Nanobody mutations against a catechol 2,3-dioxygenase-like enzyme

A tryptophan sits in a loop of the target, next to a proline, and its broad indole ring is the most distinctive feature of the site. The target is a catechol 2,3-dioxygenase-like enzyme of the lactoylglutathione lyase family, and the binder is a 113-residue nanobody.

Target sequence: MNSESSTPHVTPRLDLIGIVTSDMAASLAFYRRLGLVFEAGSEEAPHVETTLPGGLRVAFDTEDTLRSFMPGWQPPADSGRLGLAFHCGTSAGVDAVYEELVAAGYRSELKPFDAPWGQRYAVVLDPDGNGADLFA

Starting nanobody: EVQLVESGGGVVQPGGSLRLSCVASRIDYRLSLVAWYRQTPGNQRDWLATIARNGRTFYADSVKGRFTVSRDNAKNTVYLQMNSLRPEDTALYYCRDYREDYWGQGTLVTVSS

Folding the sequences together gives this model.
Amino acid sequence: MNSESSTPHVTPRLDLIGIVTSDMAASLAFYRRLGLVFEAGSEEAPHVETTLPGGLRVAFDTEDTLRSFMPGWQPPADSGRLGLAFHCGTSAGVDAVYEELVAAGYRSELKPFDAPWGQRYAVVLDPDGNGADLFA
Amino acid sequence: EVQLVESGGGVVQPGGSLRLSCVASRIDYRLSLVAWYRQTPGNQRDWLATIARNGRTFYADSVKGRFTVSRDNAKNTVYLQMNSLRPEDTALYYCRDYREDYWGQGTLVTVSS
């Protein structure tokens, strides 16, 4: 009696997270402040990728790029089922990153506070209204 | 003025379950980072669980595995599912939104021994 495995199981590997941006230059400026690295001139491209340590890619597509193969696409009226959280090293680091982002004109969702689960925690919105959690 | 409103409290036997709900009194206030707390007479409010708008959750060790916080952003509602209830879970349960630091009035949960 042999096993039922005529084909080995394949476990997918998370390889890329895609973000749709309404303004490439604005999005790249925001995420550079959070430590993502983009080549000079990327602001002009309809698709931009950066590779994080460990090989995971983060990609940005313009809305026009998305509509080129999904005609009629509209940005969602609400988001919040996925989010990005950025470790800022220390509590002082959370406050410093938050203050830099707000000083640059980005919207605060949540001012830094000492959360009951033991972290310093804050939330700033990217140019499209997506939350970027800051913690340590 | 915004008030948070808890509902779903009641009397339940040990081992039972309840689901609490938290909404804002004004439809134009979007819940942000919402926590559940509970309080027994003579004691400070104890933090239980928190859920961010993006669904990220945090739990106190005392309730991890028994309580689950969740949300439905389309309904602007946060929930606390409480399973395997014990007499020591009897308390007044509050929700709190950290963004503007609004609280509710509380909903009473009684677990009869």

All structures and binding changes here come from a computer model, and none is measured. Numbering runs sequentially along each chain, with no antibody scheme. Every mutation is in the binder, and each mutant is built on and compared with the reference, the best design so far. The first reference is the starting nanobody, which the model cannot place reliably on the target.

Y98F removes the hydroxyl from Tyr98 in CDR3, a residue with no assignable contacts. Predicted binding deteriorates versus the reference. The mutant has no reliable placement either, so there are no contacts to explain the drop.

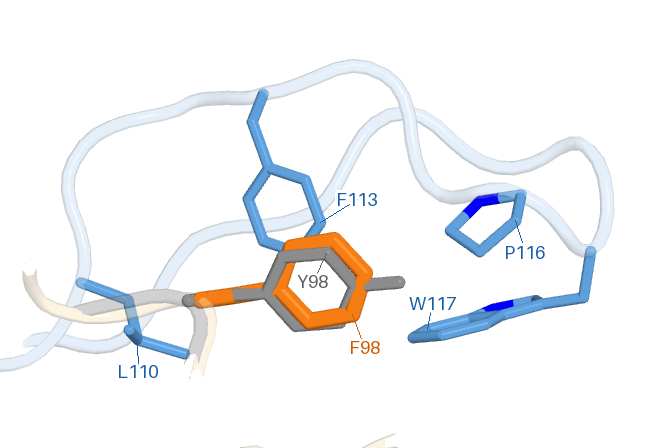
Y98F, with the old side chain in gray, the new one in orange, and target Leu110, Phe113, Pro116 and Trp117 in blue. Here and below, any dashes link polar atoms that lie close in one sampled model; the description keeps to bonds found in a majority of the models.

S32M+T50Y enlarges two small polar residues, Ser32 in CDR1 and Thr50 in CDR2, neither with a defined partner. The mutant is expected to lose affinity for the target. Its position stays uncertain, and the two mutations cannot be judged separately.

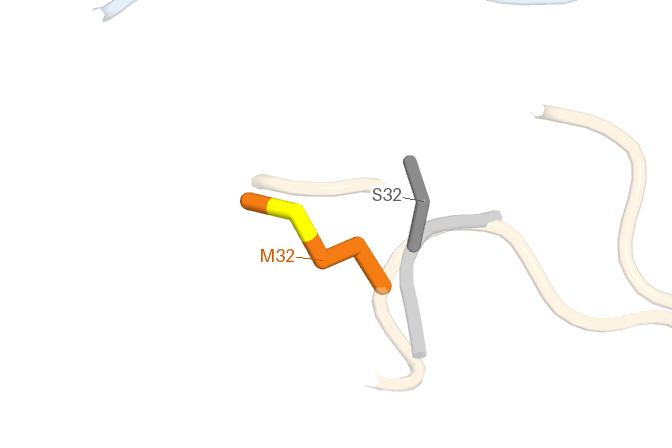
S32M, with the old binder laid onto the new pose and no target residue close enough to draw.

F58L trades the ring of Phe58 in CDR2, whose contacts are also undefined, for a branched aliphatic chain. In a word, the prediction is worse. No dependable binding mode appears to suggest why.

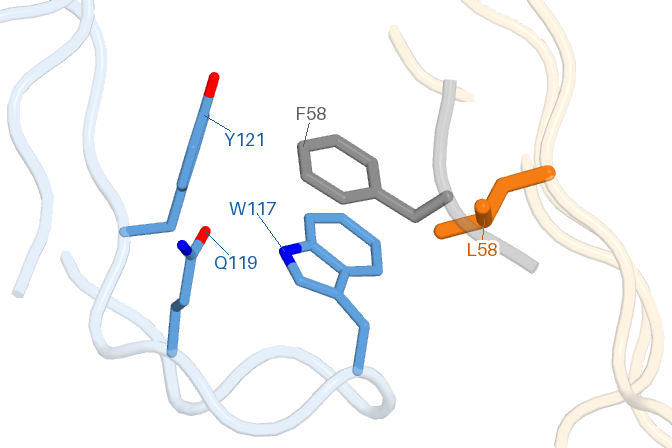
F58L with target Trp117, Gln119 and Tyr121.

R53F+Y98N+R99G removes positive charges from CDR2 and CDR3 and shrinks Tyr98 to a small amide. None of the old residues has known contacts. Swap these in and the nanobody ends up a weaker predicted binder. The complex remains unsettled, no single mutation can be blamed, and the starting design is still the reference.

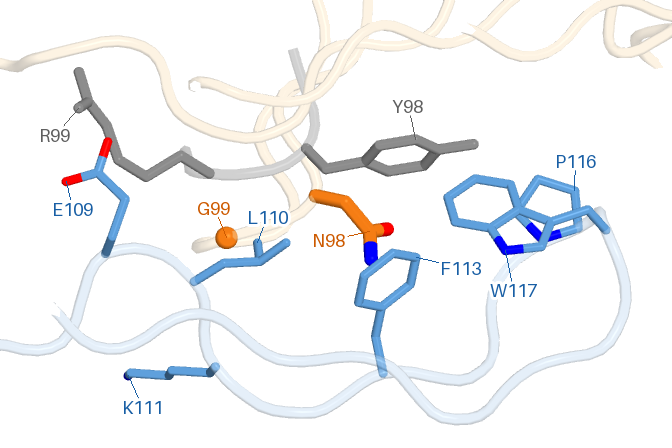
Y98N and R99G with target Glu109, Leu110, Lys111, Phe113, Pro116 and Trp117.

L33M+Y98F pairs the hydroxyl removal in CDR3 with a longer, unbranched side chain in place of Leu33 in CDR1, again with no earlier contacts to compare. Benchmarked against the reference, this mutant ranks higher for predicted binding, and both mutations are carried forward.

The nanobody now has a defined position. Its Met33 rests against target Leu110, Trp117 and Tyr121, and its Phe98 against target Phe113, Pro116 and Trp117. Flexible methionine and a nonpolar ring plausibly suit this hydrophobic patch. Since Y98F alone does worse, the gain appears to need Met33, either on its own or in concert with Phe98.

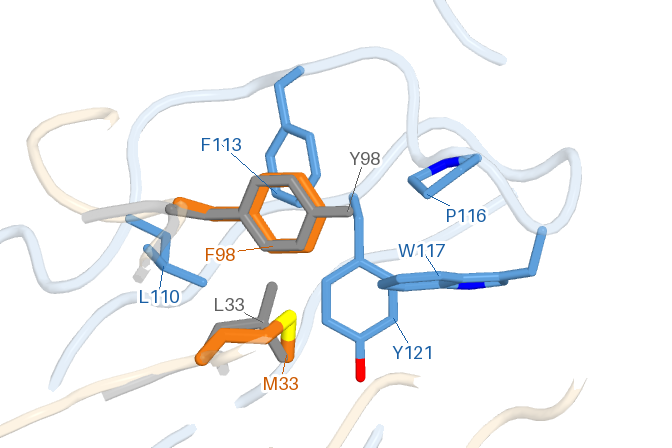
L33M and Y98F with target Leu110, Phe113, Pro116, Trp117 and Tyr121.

F58R puts a long, positively charged side chain in place of Phe58, which in the new reference lies against target Trp117 and Tyr121. By the model's estimate, the mutant should bind far more avidly, and it becomes the reference.

Arg58 keeps only the Trp117 contact. Elsewhere, binder Met33, Asn54 and Phe98 lose their packing against target Tyr121, Gly80 and Trp117, respectively. Arginine can lie favorably along an indole ring, which may contribute, but the contacts alone do not explain so large a gain.

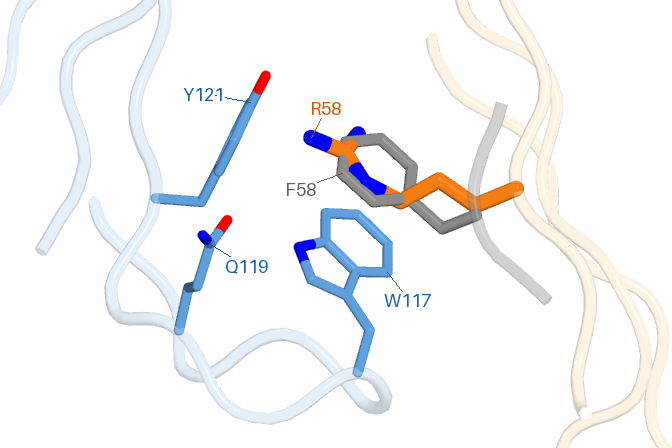
F58R with target Trp117, Gln119 and Tyr121.

F98K+R99V alters two CDR3 neighbors: Phe98 covers target Phe113 and Pro116, while Arg99 grazes target Glu109 and Leu110. Predicted binding deteriorates sharply versus the reference. The model can no longer place the nanobody with confidence. A lysine charge is probably costly against a nonpolar patch, though losing arginine near a glutamate may also matter.

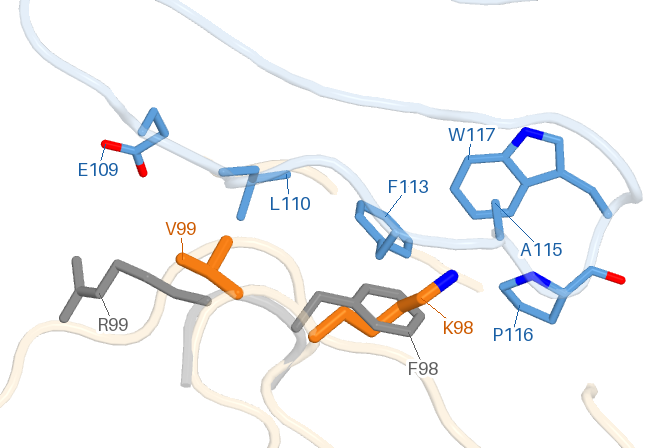
F98K and R99V laid onto the earlier pose, with target Glu109, Leu110, Phe113, Ala115, Pro116 and Trp117.

M33Q+R58H replaces Met33, which contacts target Leu110 and Trp117, and Arg58, which also meets that tryptophan. The mutant is expected to lose much of its affinity. No clear binding mode survives. Glutamine is about as long as methionine but brings a polar amide to a greasy surface, and histidine is shorter than arginine and mostly uncharged. Either could be responsible.

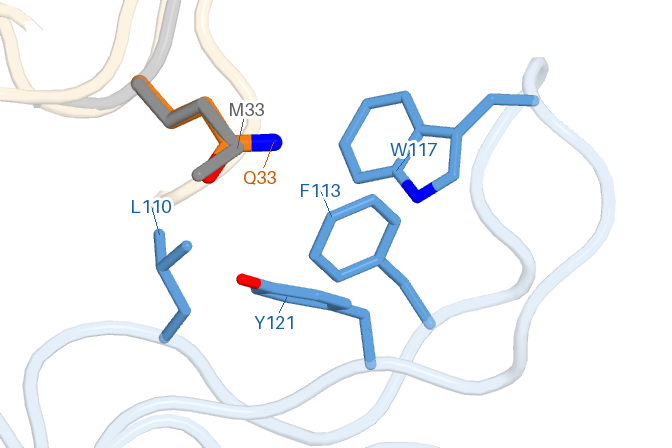
M33Q laid onto the earlier pose, with target Leu110, Phe113, Trp117 and Tyr121.

T50M+R58S lengthens Thr50 and shortens Arg58, both of which lean on target Trp117. Summed up briefly, the prediction is much worse. The placement becomes unreliable. Methionine may crowd the indole, or serine may leave it uncovered, and this pair does not distinguish the two.

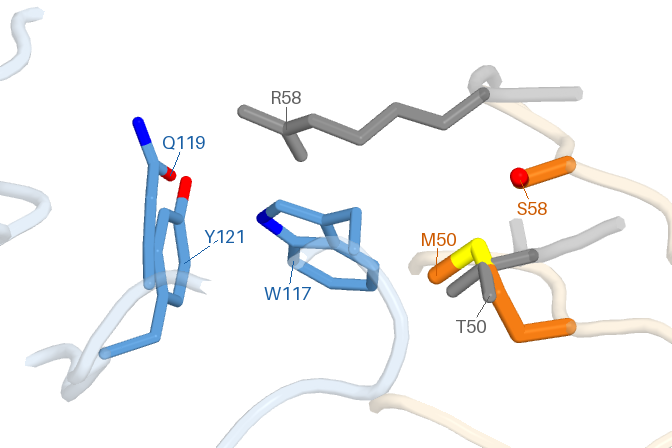
T50M and R58S with target Trp117, Gln119 and Tyr121.

M33L+R56G+R58F returns two partners of target Trp117 to their starting identities and deletes the side chain of Arg56, a CDR2 residue that forms a salt bridge with target Asp133. With these swapped in, the nanobody ends up a far weaker binder in the model. It has no trustworthy pose. Glycine cannot make the salt bridge, but the two reversions also undo parts of earlier gains, so the cause may be shared.

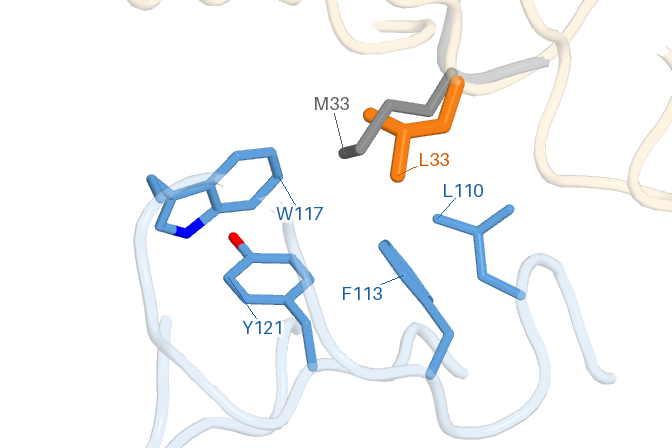
M33L laid onto the earlier pose, with target Leu110, Phe113, Trp117 and Tyr121.

R56D+R58I+F98L reverses the charge facing target Asp133. It also puts aliphatic side chains where Arg58 meets target Trp117 and where Phe98 meets target Phe113 and Pro116. Set against the reference, it ranks far lower for predicted binding. The complex is too uncertain to read. Repulsion between the two aspartates is a reasonable suspect, though poorer packing at the other positions could contribute.

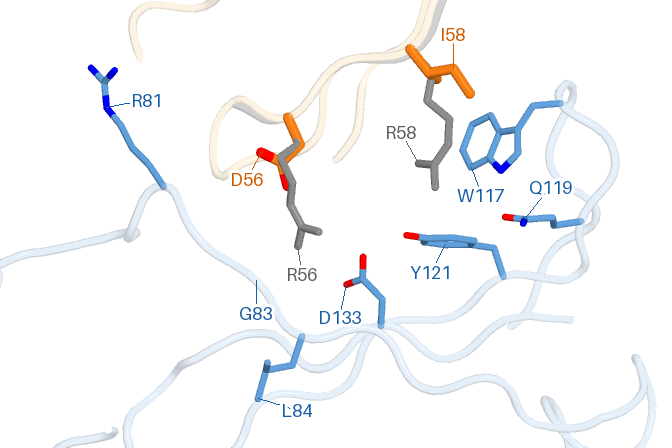
R56D and R58I laid onto the earlier pose, with target residues including Gly83, Trp117, Tyr121 and Asp133.

N54D turns the amide of Asn54 in CDR2, which brushes target Gly80 and Leu82, into a carboxylate. According to the model, the mutant should bind about as well as the reference, and it is not kept. Asp54 skims the target loop from Ser79 to Gly83, and binder Arg99 settles against target Leu110. The contacts at position 54 are light either way, which may be why the added charge makes little difference.

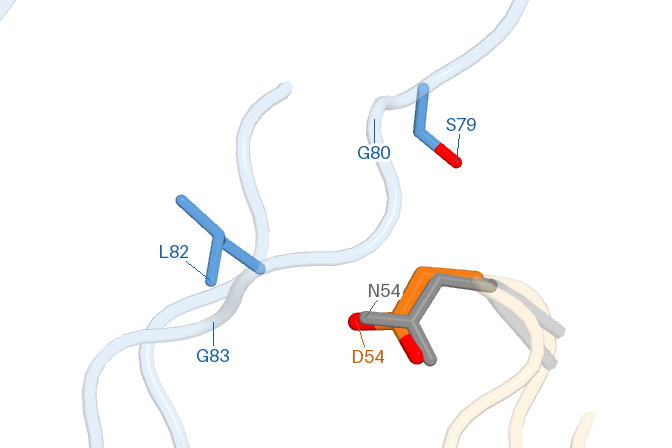
N54D with target Ser79, Gly80, Leu82 and Gly83.

R58L changes only the arginine lying against target Trp117. Computed binding falls steeply versus the reference. The nanobody loses its defined position. In this background, arginine seems to supply something leucine lacks, perhaps its reach or its charge.

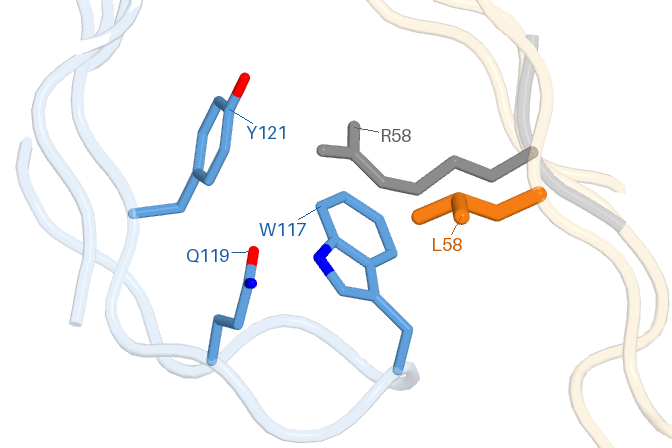
R58L with target Trp117, Gln119 and Tyr121.

N54D+G55Y+R58L combines the previous two mutations with a tyrosine in place of Gly55 in CDR2. In the reference, Asn54 lightly meets target Gly80 and Leu82, Gly55 has no consistent partner, and Arg58 lies on target Trp117. The mutant is predicted to gain affinity, and all three mutations pass into the reference.

Tyr55 lies against target Arg81, Asp54 skims the same loop, and Leu58 holds the contact with Trp117. Binder Met33 regains target Tyr121, binder Phe98 regains Trp117, and binder Arg99 forms a salt bridge with target Glu109. Since N54D alone is neutral and R58L alone is very costly, the tyrosine is the likeliest source of the rescue, perhaps as a ring against arginine that gives CDR2 another anchor. G55Y is not tested alone, however, so the gain belongs to the combination.

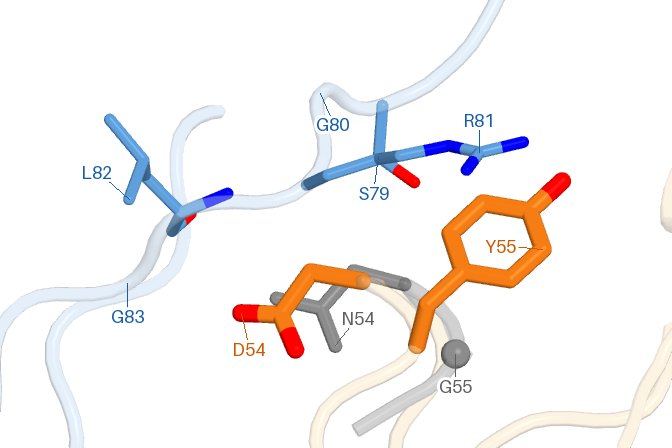
N54D and G55Y with target Ser79, Gly80, Arg81, Leu82 and Gly83.

R53Y+D54G+R56Q strips three charges from CDR2. Arg53 pairs with target Glu109, Asp54 grazes the target loop around Gly80, and Arg56 rests on target Gly83 while pairing with Asp133. Put briefly, the predicted result is far worse.

A defined pose persists, but both salt bridges are gone. Tyr53 only brushes target Asp78 to Gly80, and Gln56 only brushes target Arg81 to Gly83. In CDR3, Phe98 loses target Trp117 and Arg99 loses its bridge to Glu109. A backbone hydrogen bond from Gly54 to target Gly80 and a new bridge from binder Arg30 to Glu109 apparently fail to compensate. The lost charge pairs are a likely cause, although no one mutation is isolated.

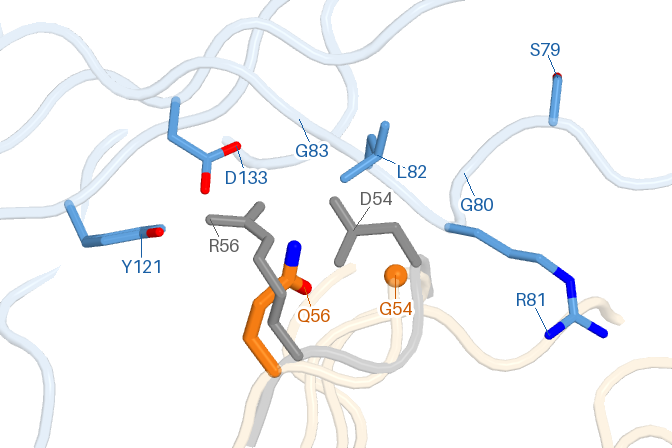
D54G and R56Q with target Ser79 to Gly83, Tyr121 and Asp133.

R56Y replaces just Arg56, the partner of target Gly83 and Asp133, with a neutral aromatic residue. Swap it in and the nanobody ends up a much weaker predicted binder. The model finds no convincing placement. Every mutant that removes Arg56 fares far worse, which suggests that its salt bridge matters and that bulk is no substitute.

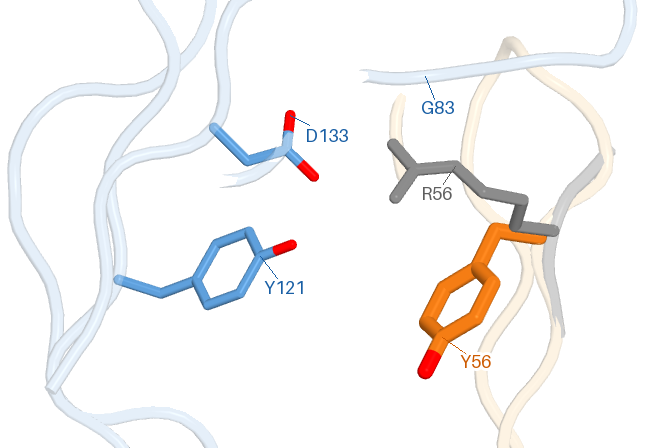
R56Y laid onto the earlier pose, with target Gly83, Tyr121 and Asp133.

The best design overall is the starting nanobody with L33M+N54D+G55Y+F58L+Y98F. Its predicted binding is far better than that of the start, and its interface is modelled with moderate confidence.

Final nanobody: EVQLVESGGGVVQPGGSLRLSCVASRIDYRLSMVAWYRQTPGNQRDWLATIARDYRTLYADSVKGRFTVSRDNAKNTVYLQMNSLRPEDTALYYCRDFREDYWGQGTLVTVSS

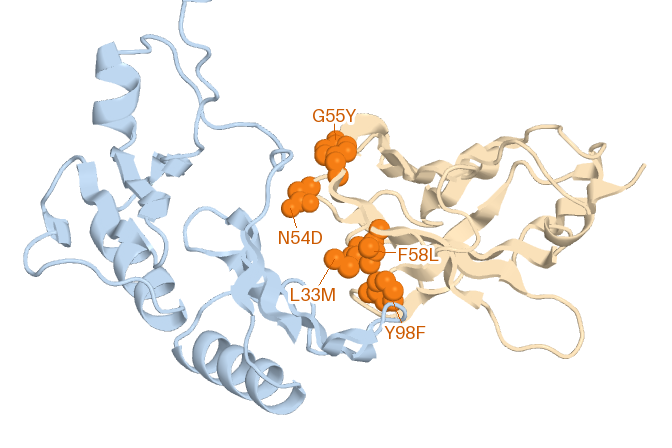
The whole final complex, with the target in pale blue, the binder in pale orange and the side chains that differ from the start as orange spheres.

The predictions favor a binder that surrounds target Trp117 and its neighbors with mostly nonpolar side chains. A flexible methionine at binder position 33 spans target Leu110, Trp117 and Tyr121, and a phenylalanine at 98 covers target Phe113, Pro116 and Trp117. Binder Thr50, Leu58 and framework Trp47 also line the tryptophan, while Trp47 and framework Tyr37 meet the proline. Position 58 depends on context: arginine does best while the binder has Gly55, and leucine is favored only alongside Asp54 and Tyr55, whose ring lies on target Arg81.

Around that core, the predictions favor positive charges facing the target's acids. The clearest case is binder Arg56 with target Asp133, followed by binder Arg53 and Arg99 with target Glu109. Hydrogen bonds from binder Ser32 to target Glu109 and from binder Asn73 to target Asp78 complete the rim, though neither is tested on its own. The main thing to avoid is replacing Arg56. On the weaker evidence of combined mutations, the predictions also disfavor polar or charged residues at 33 and 98, extra bulk at 50, and removal of the arginines near target Glu109.